# A helical minibinder against a Rhodobacterales addiction module antidote protein

The target was an addiction module antidote protein from Rhodobacterales.

Target sequence: MNVSQRSSGGAPVGFLSELGPIEANAITYLRLWCQSVDAQDAIARDFQVVFGETRGRKITDSFEALCKLCVENGRRPLMRHGLDCKCFGADESCFANFIGYASEGAREDALMIAMTIVKPEKAQVLAGLAEDFGLALRTIAAKCQLSGQAFHGNTLH

Starting binder: NKSKGEIAKETYEKLSKRLREIVDKLLELQKKAGNYTKPDIDFYEEVYELFIELLKERLKKWLAQ

The two are predicted to dock like this:
Amino acid sequence: MNVSQRSSGGAPVGFLSELGPIEANAITYLRLWCQSVDAQDAIARDFQVVFGETRGRKITDSFEALCKLCVENGRRPLMRHGLDCKCFGADESCFANFIGYASEGAREDALMIAMTIVKPEKAQVLAGLAEDFGLALRTIAAKCQLSGQAFHGNTLH
Amino acid sequence: NKSKGEIAKETYEKLSKRLREIVDKLLELQKKAGNYTKPDIDFYEEVYELFIELLKERLKKWLAQ
Repeated sequence: MNVSQRSSGGAPVGFLSELGPIEANAITYLRLWCQSVDAQDAIARDFQVVFGETRGRKITDSFEALCKLCVENGRRPLMRHGLDCKCFGADESCFANFIGYASEGAREDALMIAMTIVKPEKAQVLAGLAEDFGLALRTIAAKCQLSGQAFHGNTLH
Repeated sequence: NKSKGEIAKETYEKLSKRLREIVDKLLELQKKAGNYTKPDIDFYEEVYELFIELLKERLKKWLAQ
């Protein structure tokens, strides 16, 4: 009941098109990771294409650990909209802000948001993983802007 | 040069103010999504209080070094 009402009350708080590329991509990658193992493999391939085998694996590992902490050590369910939904909810906005702050080096801000997502003993680890992922998304966003190419897929290369 | 006590006080004031701002922003997002219930609000206030207690503990340990 309460989870269902929160999902219903997870009414859209904005459109993905209103977000910067880092925040929009953070939500999209979170949705993908939660969708399936095949989607998780596609994420790994995206990072390998953009960052090469070694660095791409490191970023993939950081993102995997980030998502597992949010799901397995979360203080409450992190509600998500469907992959094709043009809108986002409050929990997705929280996650996007978290990654955005982490990508900018705003460590205290990121840590504070992390404490709303996971238990205090995991928050600093989560914030560090978010920094890794957020910096990767910053690089991806910069490459997409210069080339005009889509974020996902082999079109970047 | 500032004393350890002055540094601790300034750190506490800066971080507690920033924490209040972040928590209030997250509460506004939940209000936008229709989540006004007492448990929704209590959750964010509990996070605020927990962070404050952890911050105080960390500063107390630092001062004692």

All structures and outcomes here were computed predictions, and none was confirmed by experiment.

## The surface around target Met112 and Met115

The first trial introduced I22R, and the result was a steep decline in predicted binding. Ile22, on the binder's first helix, had rested against target Asp109, Met112 and Ile113, whereas the arginine variant could not be placed reliably. Arginine can pair with aspartate, but fitting a long, charged side chain beside two hydrophobic residues probably cost too much. The starting design remained the reference, the best design so far and the basis for the next mutation.

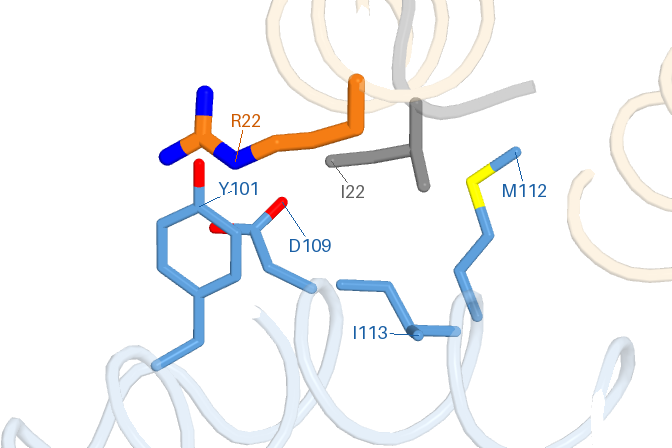
I22R, with the old side chain in gray, the new one in orange, and target Tyr101, Asp109, Met112 and Ile113 in blue. In every panel, a dashed line is a polar contact in that particular model; the text counts only contacts that most of the models share.

The effect of I22W on predicted binding, judged against the reference, was a reduction, though a less severe one. Again no dependable binding arrangement emerged. Tryptophan is largely hydrophobic but much bulkier than isoleucine, so the two trials together suggested a site suited to something both nonpolar and compact.

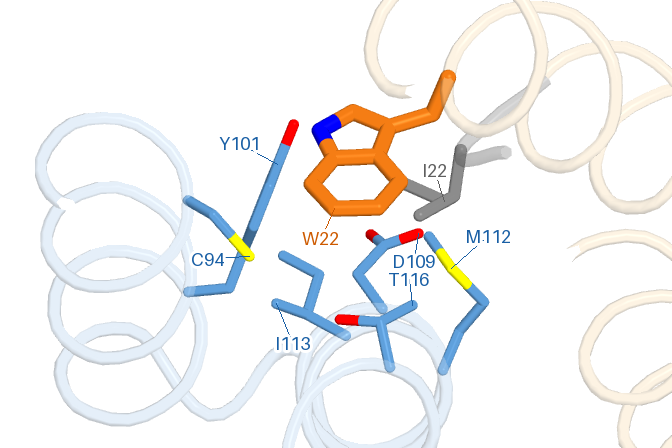
I22W beside target Asp109, Met112, Ile113 and Thr116.

The R18K variant was dropped, as it was predicted to bind far worse. Arg18, a turn earlier on the same binder helix, had formed a salt bridge with target Asp109 and leaned on Met112. Lysine preserved the charge, yet the complex became uncertain. The reach and flat, hydrogen-bonding guanidinium group of arginine likely mattered in addition to its charge.

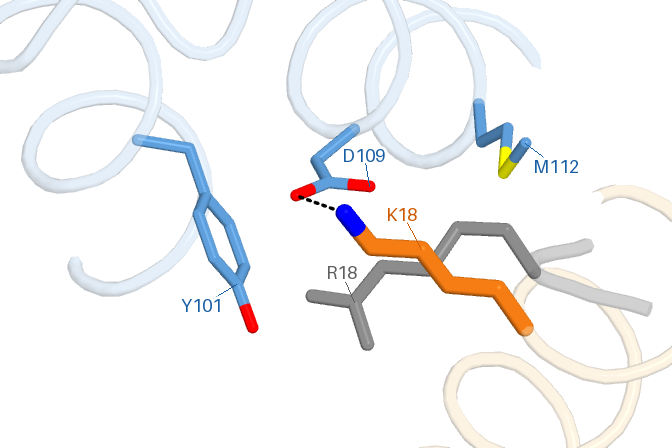
R18K with target Tyr101, Asp109 and Met112.

F51H was a loss for predicted binding. From the binder's second helix, Phe51 had covered a hydrophobic patch formed by target Leu111, Met112 and Met115. With histidine there was no trustworthy pose to inspect, but its smaller, more polar ring was presumably a poorer match for those side chains.

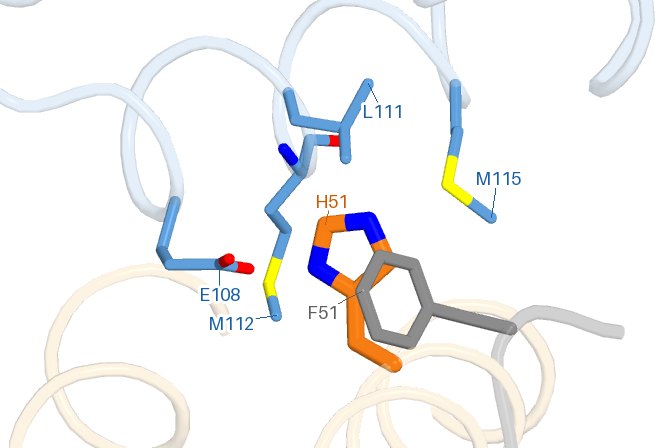
F51H near target Leu111, Met112 and Met115.

Introducing V47A gave no real shift in predicted binding. Binder Val47, also on the second helix, had touched target Met115 and Thr116, while alanine reached only Thr116. Elsewhere, binder Leu50 lost its contact with target Met115 and binder Gln30 gained one with target Ala90. The valine's extra bulk seemed dispensable, but with nothing gained overall, the reference kept Val47.

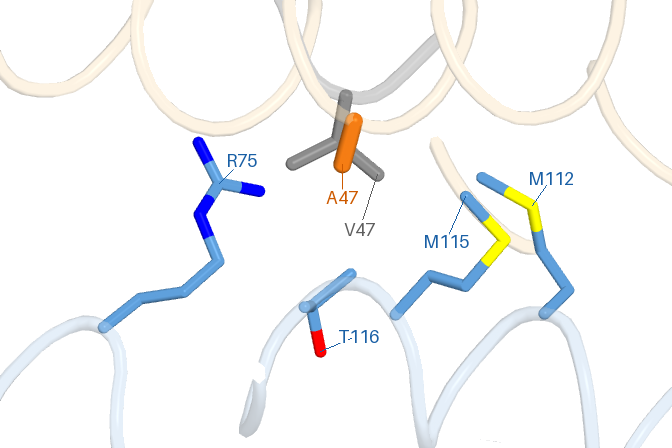
V47A alongside target Met112, Met115 and Thr116.

## Along the binding face of the first helix

The computed effect of A33T was a reduction in binding. Ala33, at the end of the binder's first helix, had only grazed target Ala11, Val13 and Ala90, and the threonine variant had no well-defined position on the target. Threonine branches close to the backbone and is less comfortable in a helix than alanine, so crowding or a disturbed helix end could have been responsible.

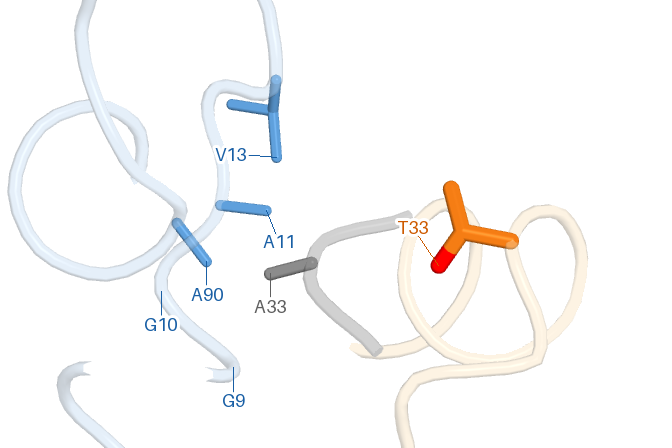
A33T laid onto the earlier design's pose, near target Ala11, Val13 and Ala90.

The L19K variant was discarded, with much weaker binding predicted. Binder Leu19 had nestled against target Met112, and with lysine the interface could no longer be modelled with confidence. A methionine offers nonpolar surface but nothing to offset a charge, which may have been part of the difficulty, along with the loss of leucine's branched shape.

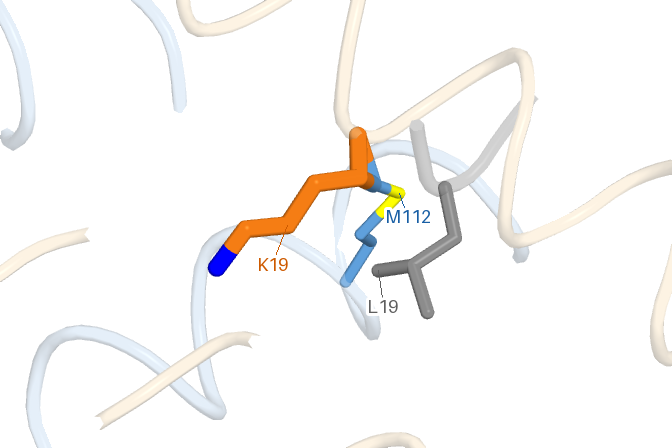
L19K next to target Met112.

L29K was a setback for modelled binding. Farther along the binder helix, Leu29 had lain against target Ser93; the lysine variant gave no reliable set of contacts. Although serine is polar, the leucine probably contributed by covering that surface closely, something a flexible, strongly hydrated lysine would do less well.

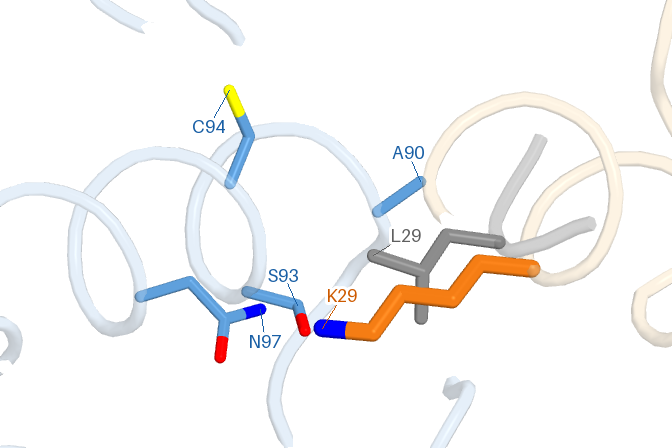
L29K superimposed on the earlier design's pose, with target Ala90, Ser93, Cys94 and Asn97.

## The binder's connecting loop and its flanks

Introducing F43L brought a decline in predicted binding. Phe43, early in the binder's second helix, had spread across Arg75 and Arg76 in a target loop and also met target Thr116. The leucine variant's placement was uncertain. Hydrophobicity alone appeared insufficient, perhaps because a broad aromatic face lies against arginine side chains better than leucine can.

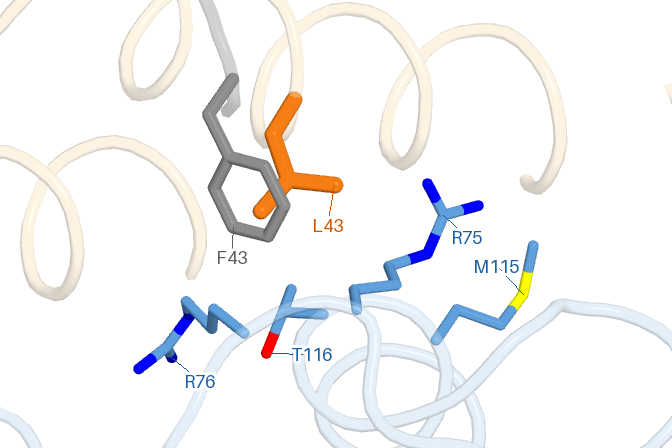
F43L among target Arg75, Arg76, Met115 and Thr116.

Judged against the reference, the effect of P39L was weaker predicted binding. Binder Pro39 had made no persistent contact with the target, and the variant yielded no convincing complex, so contacts did not explain the result. Proline often suits the first turn of a helix, and here it may have helped set the start of the second one.

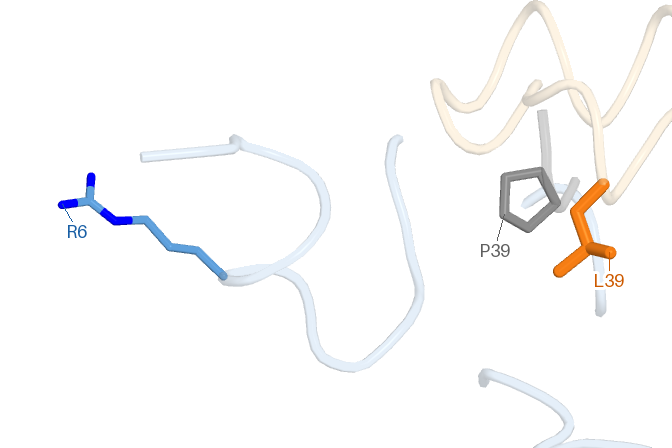
P39L and target Arg6.

The N35S variant was set aside, since it was expected to bind less well. Asn35 sat in the loop between the binder's helices with no lasting hold on the target, and serine left the docking in doubt. Any explanation had to be indirect: asparagine adopts turn conformations that most residues find awkward, and the loop may have relied on that.

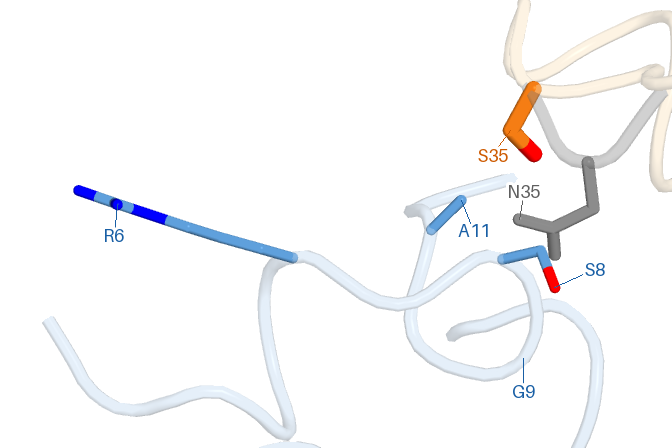
N35S with target Arg6, Ser8, Gly9 and Ala11.

G34A was a large loss for predicted binding. Gly34, in the same binder loop, also lacked a regular target partner, yet adding a single methyl group left no credible bound pose. Glycine allows backbone angles that strain alanine, so I suspected an effect on the turn out of the first helix, though the contacts could not show this.

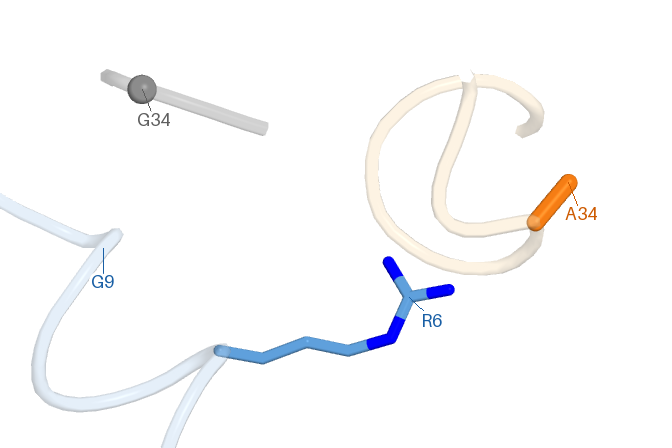
G34A overlaid on the earlier design's pose, beside target Arg6 and Gly9.

## The surface from target Ala11 to Asn97

Introducing A33K produced a sharp fall in predicted binding. The light contact of binder Ala33 with target Ala11, Val13 and Ala90 gave way to an unresolved interface. Threonine and lysine differ greatly, but both are larger and more polar than alanine, which suggested that this helix end had little tolerance for added bulk or polarity.

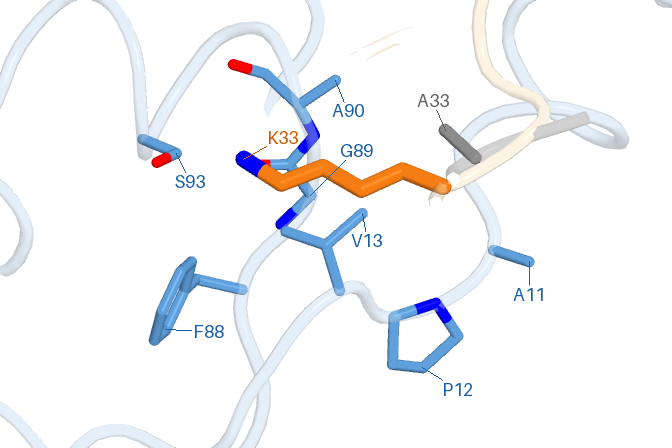
A33K laid onto the earlier design's pose, among target Ala11, Pro12, Val13, Phe88 and Ala90.

The effect of K25F on predicted binding was a large improvement, and this variant became the reference. Lys25, on the binder's first helix, had hydrogen-bonded to target Asn97, and phenylalanine packed against that residue instead. Binder Leu29 gained contacts with target Val13 and Ala90, and the backbone of binder Ala33 formed a hydrogen bond with that of target Ala11, while binder Ile22 lost touch with target Ile113. An exposed hydrogen bond from a flexible lysine is often worth little, and the ring probably gave a firmer seat that let the end of the helix settle against the target.

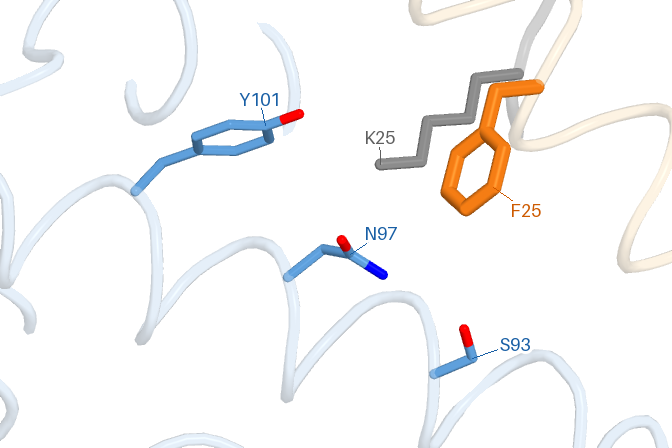
K25F facing target Ser93, Asn97 and Tyr101.

## Around target Leu111, Met112 and Pro120

The L50D variant, built on the reference carrying Phe25, was rejected because it was predicted to bind far worse. Leu50, on the binder's second helix, had contacted target Met115 and Pro120. Aspartate kept the Pro120 contact and formed salt bridges with target Arg75 and Lys119, but it gave up Met115, and binder Leu29 parted from target Val13. The new charge pairs apparently could not repay the lost hydrophobic packing and the cost of stripping water from a carboxylate.

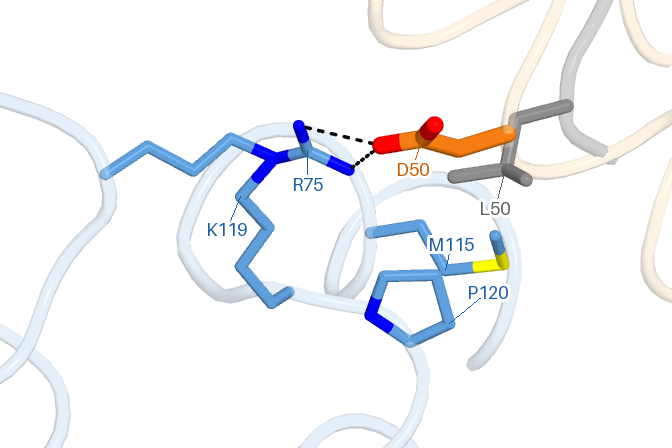
L50D with target Arg75, Met115, Lys119 and Pro120.

L54W was a loss for computed binding. A turn farther along the binder helix, Leu54 had rested on target Met115, whereas tryptophan lay against target Leu111. The distant backbone hydrogen bond between binder Ala33 and target Ala11 also disappeared, hinting that the large ring had shifted the binder as a whole. Leu54 stayed.

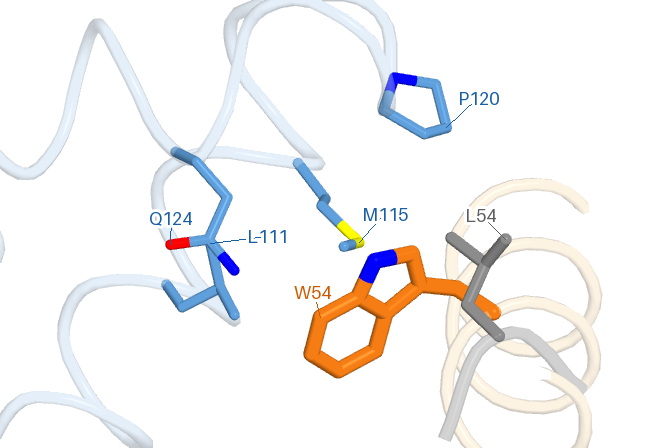
L54W near target Leu111, Met115, Pro120 and Gln124.

Introducing L19M led to a steep drop in predicted binding. Where binder Leu19 had packed against target Met112, methionine gave no dependable model of the complex. Because this uncharged replacement fared badly too, charge alone could not account for the behavior of position 19. Lysine and methionine are both unbranched and flexible, so leucine's shape was the likelier requirement.

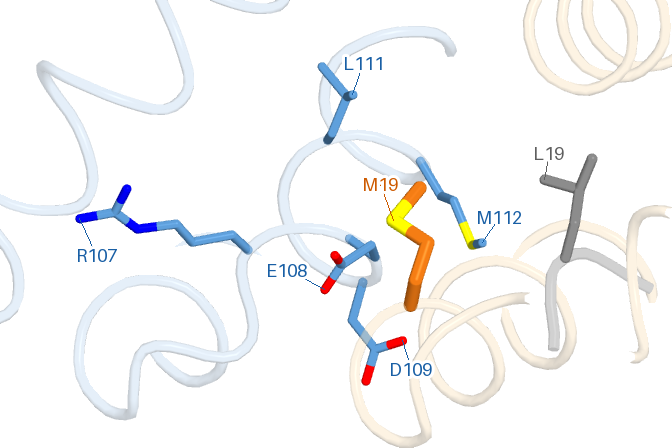
L19M superimposed on the earlier design's pose, with target Glu108, Asp109, Leu111 and Met112.

## The target loop at Arg76

The effect of D40M, judged against the reference, was an improvement in predicted binding, and the mutation was carried forward. Asp40, near the start of the binder's second helix, had made no consistent target contact, while methionine packed against target Arg76. An aspartate might seem the natural partner for arginine, but it had formed no steady salt bridge. The longer, nonpolar side chain probably gained by reaching surface that aspartate had left uncovered.

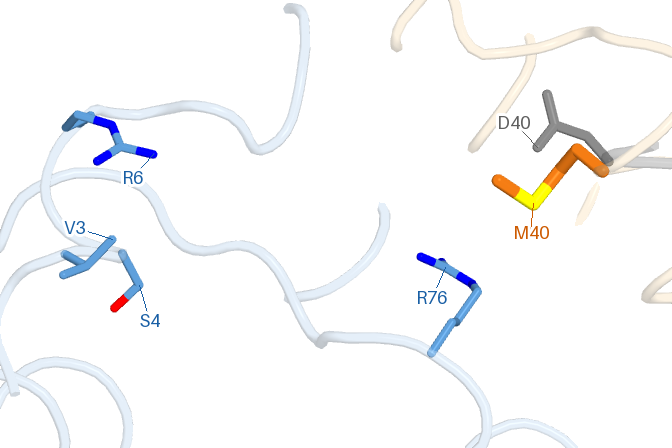
D40M beside target Val3, Ser4, Arg6 and Arg76.

## The interface as a whole

The best design overall carried K25F and D40M. It was predicted to bind far better than the starting design, and its interface was modelled with confidence.

Final binder: NKSKGEIAKETYEKLSKRLREIVDFLLELQKKAGNYTKPMIDFYEEVYELFIELLKERLKKWLAQ

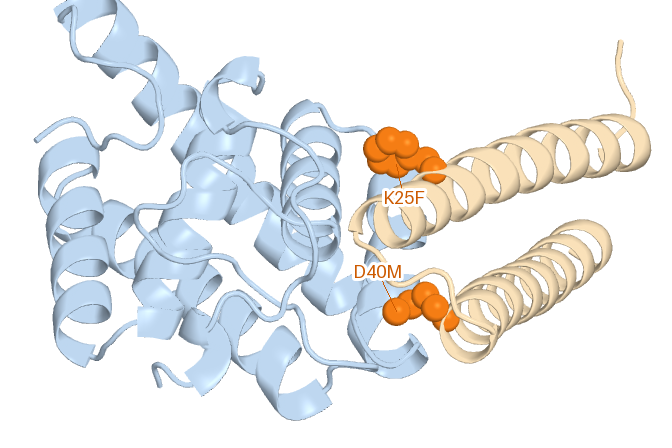
The final complex, with the target in pale blue, the binder in pale orange, and the side chains changed by K25F and D40M as orange spheres.

The predictions favored a binder that covered target Leu111, Met112 and Met115 with closely fitted hydrophobic side chains. That meant leucine at binder position 19, a compact isoleucine at 22, phenylalanine at 51, and leucines at 50 and 54, while position 47 accepted valine or alanine. Beside this patch, target Asp109 was better served by arginine than by lysine at binder position 18.

Around that center, the predictions preferred packing even against polar target residues: binder Phe25 on Asn97, Leu29 on Ser93, Phe43 on Arg75 and Arg76, and Met40 on Arg76. They also favored a small alanine at binder position 33, where the backbone met target Ala11, and the retention of binder Gly34, Asn35 and Pro39, which probably shaped the connection between the helices.

The changes to avoid, by these predictions, were charged or polar groups in place of hydrophobic contacts, even where salt bridges could form, oversized side chains at binder positions 22, 33 and 54, and seemingly conservative swaps that altered the shape at 18, 19 or 43.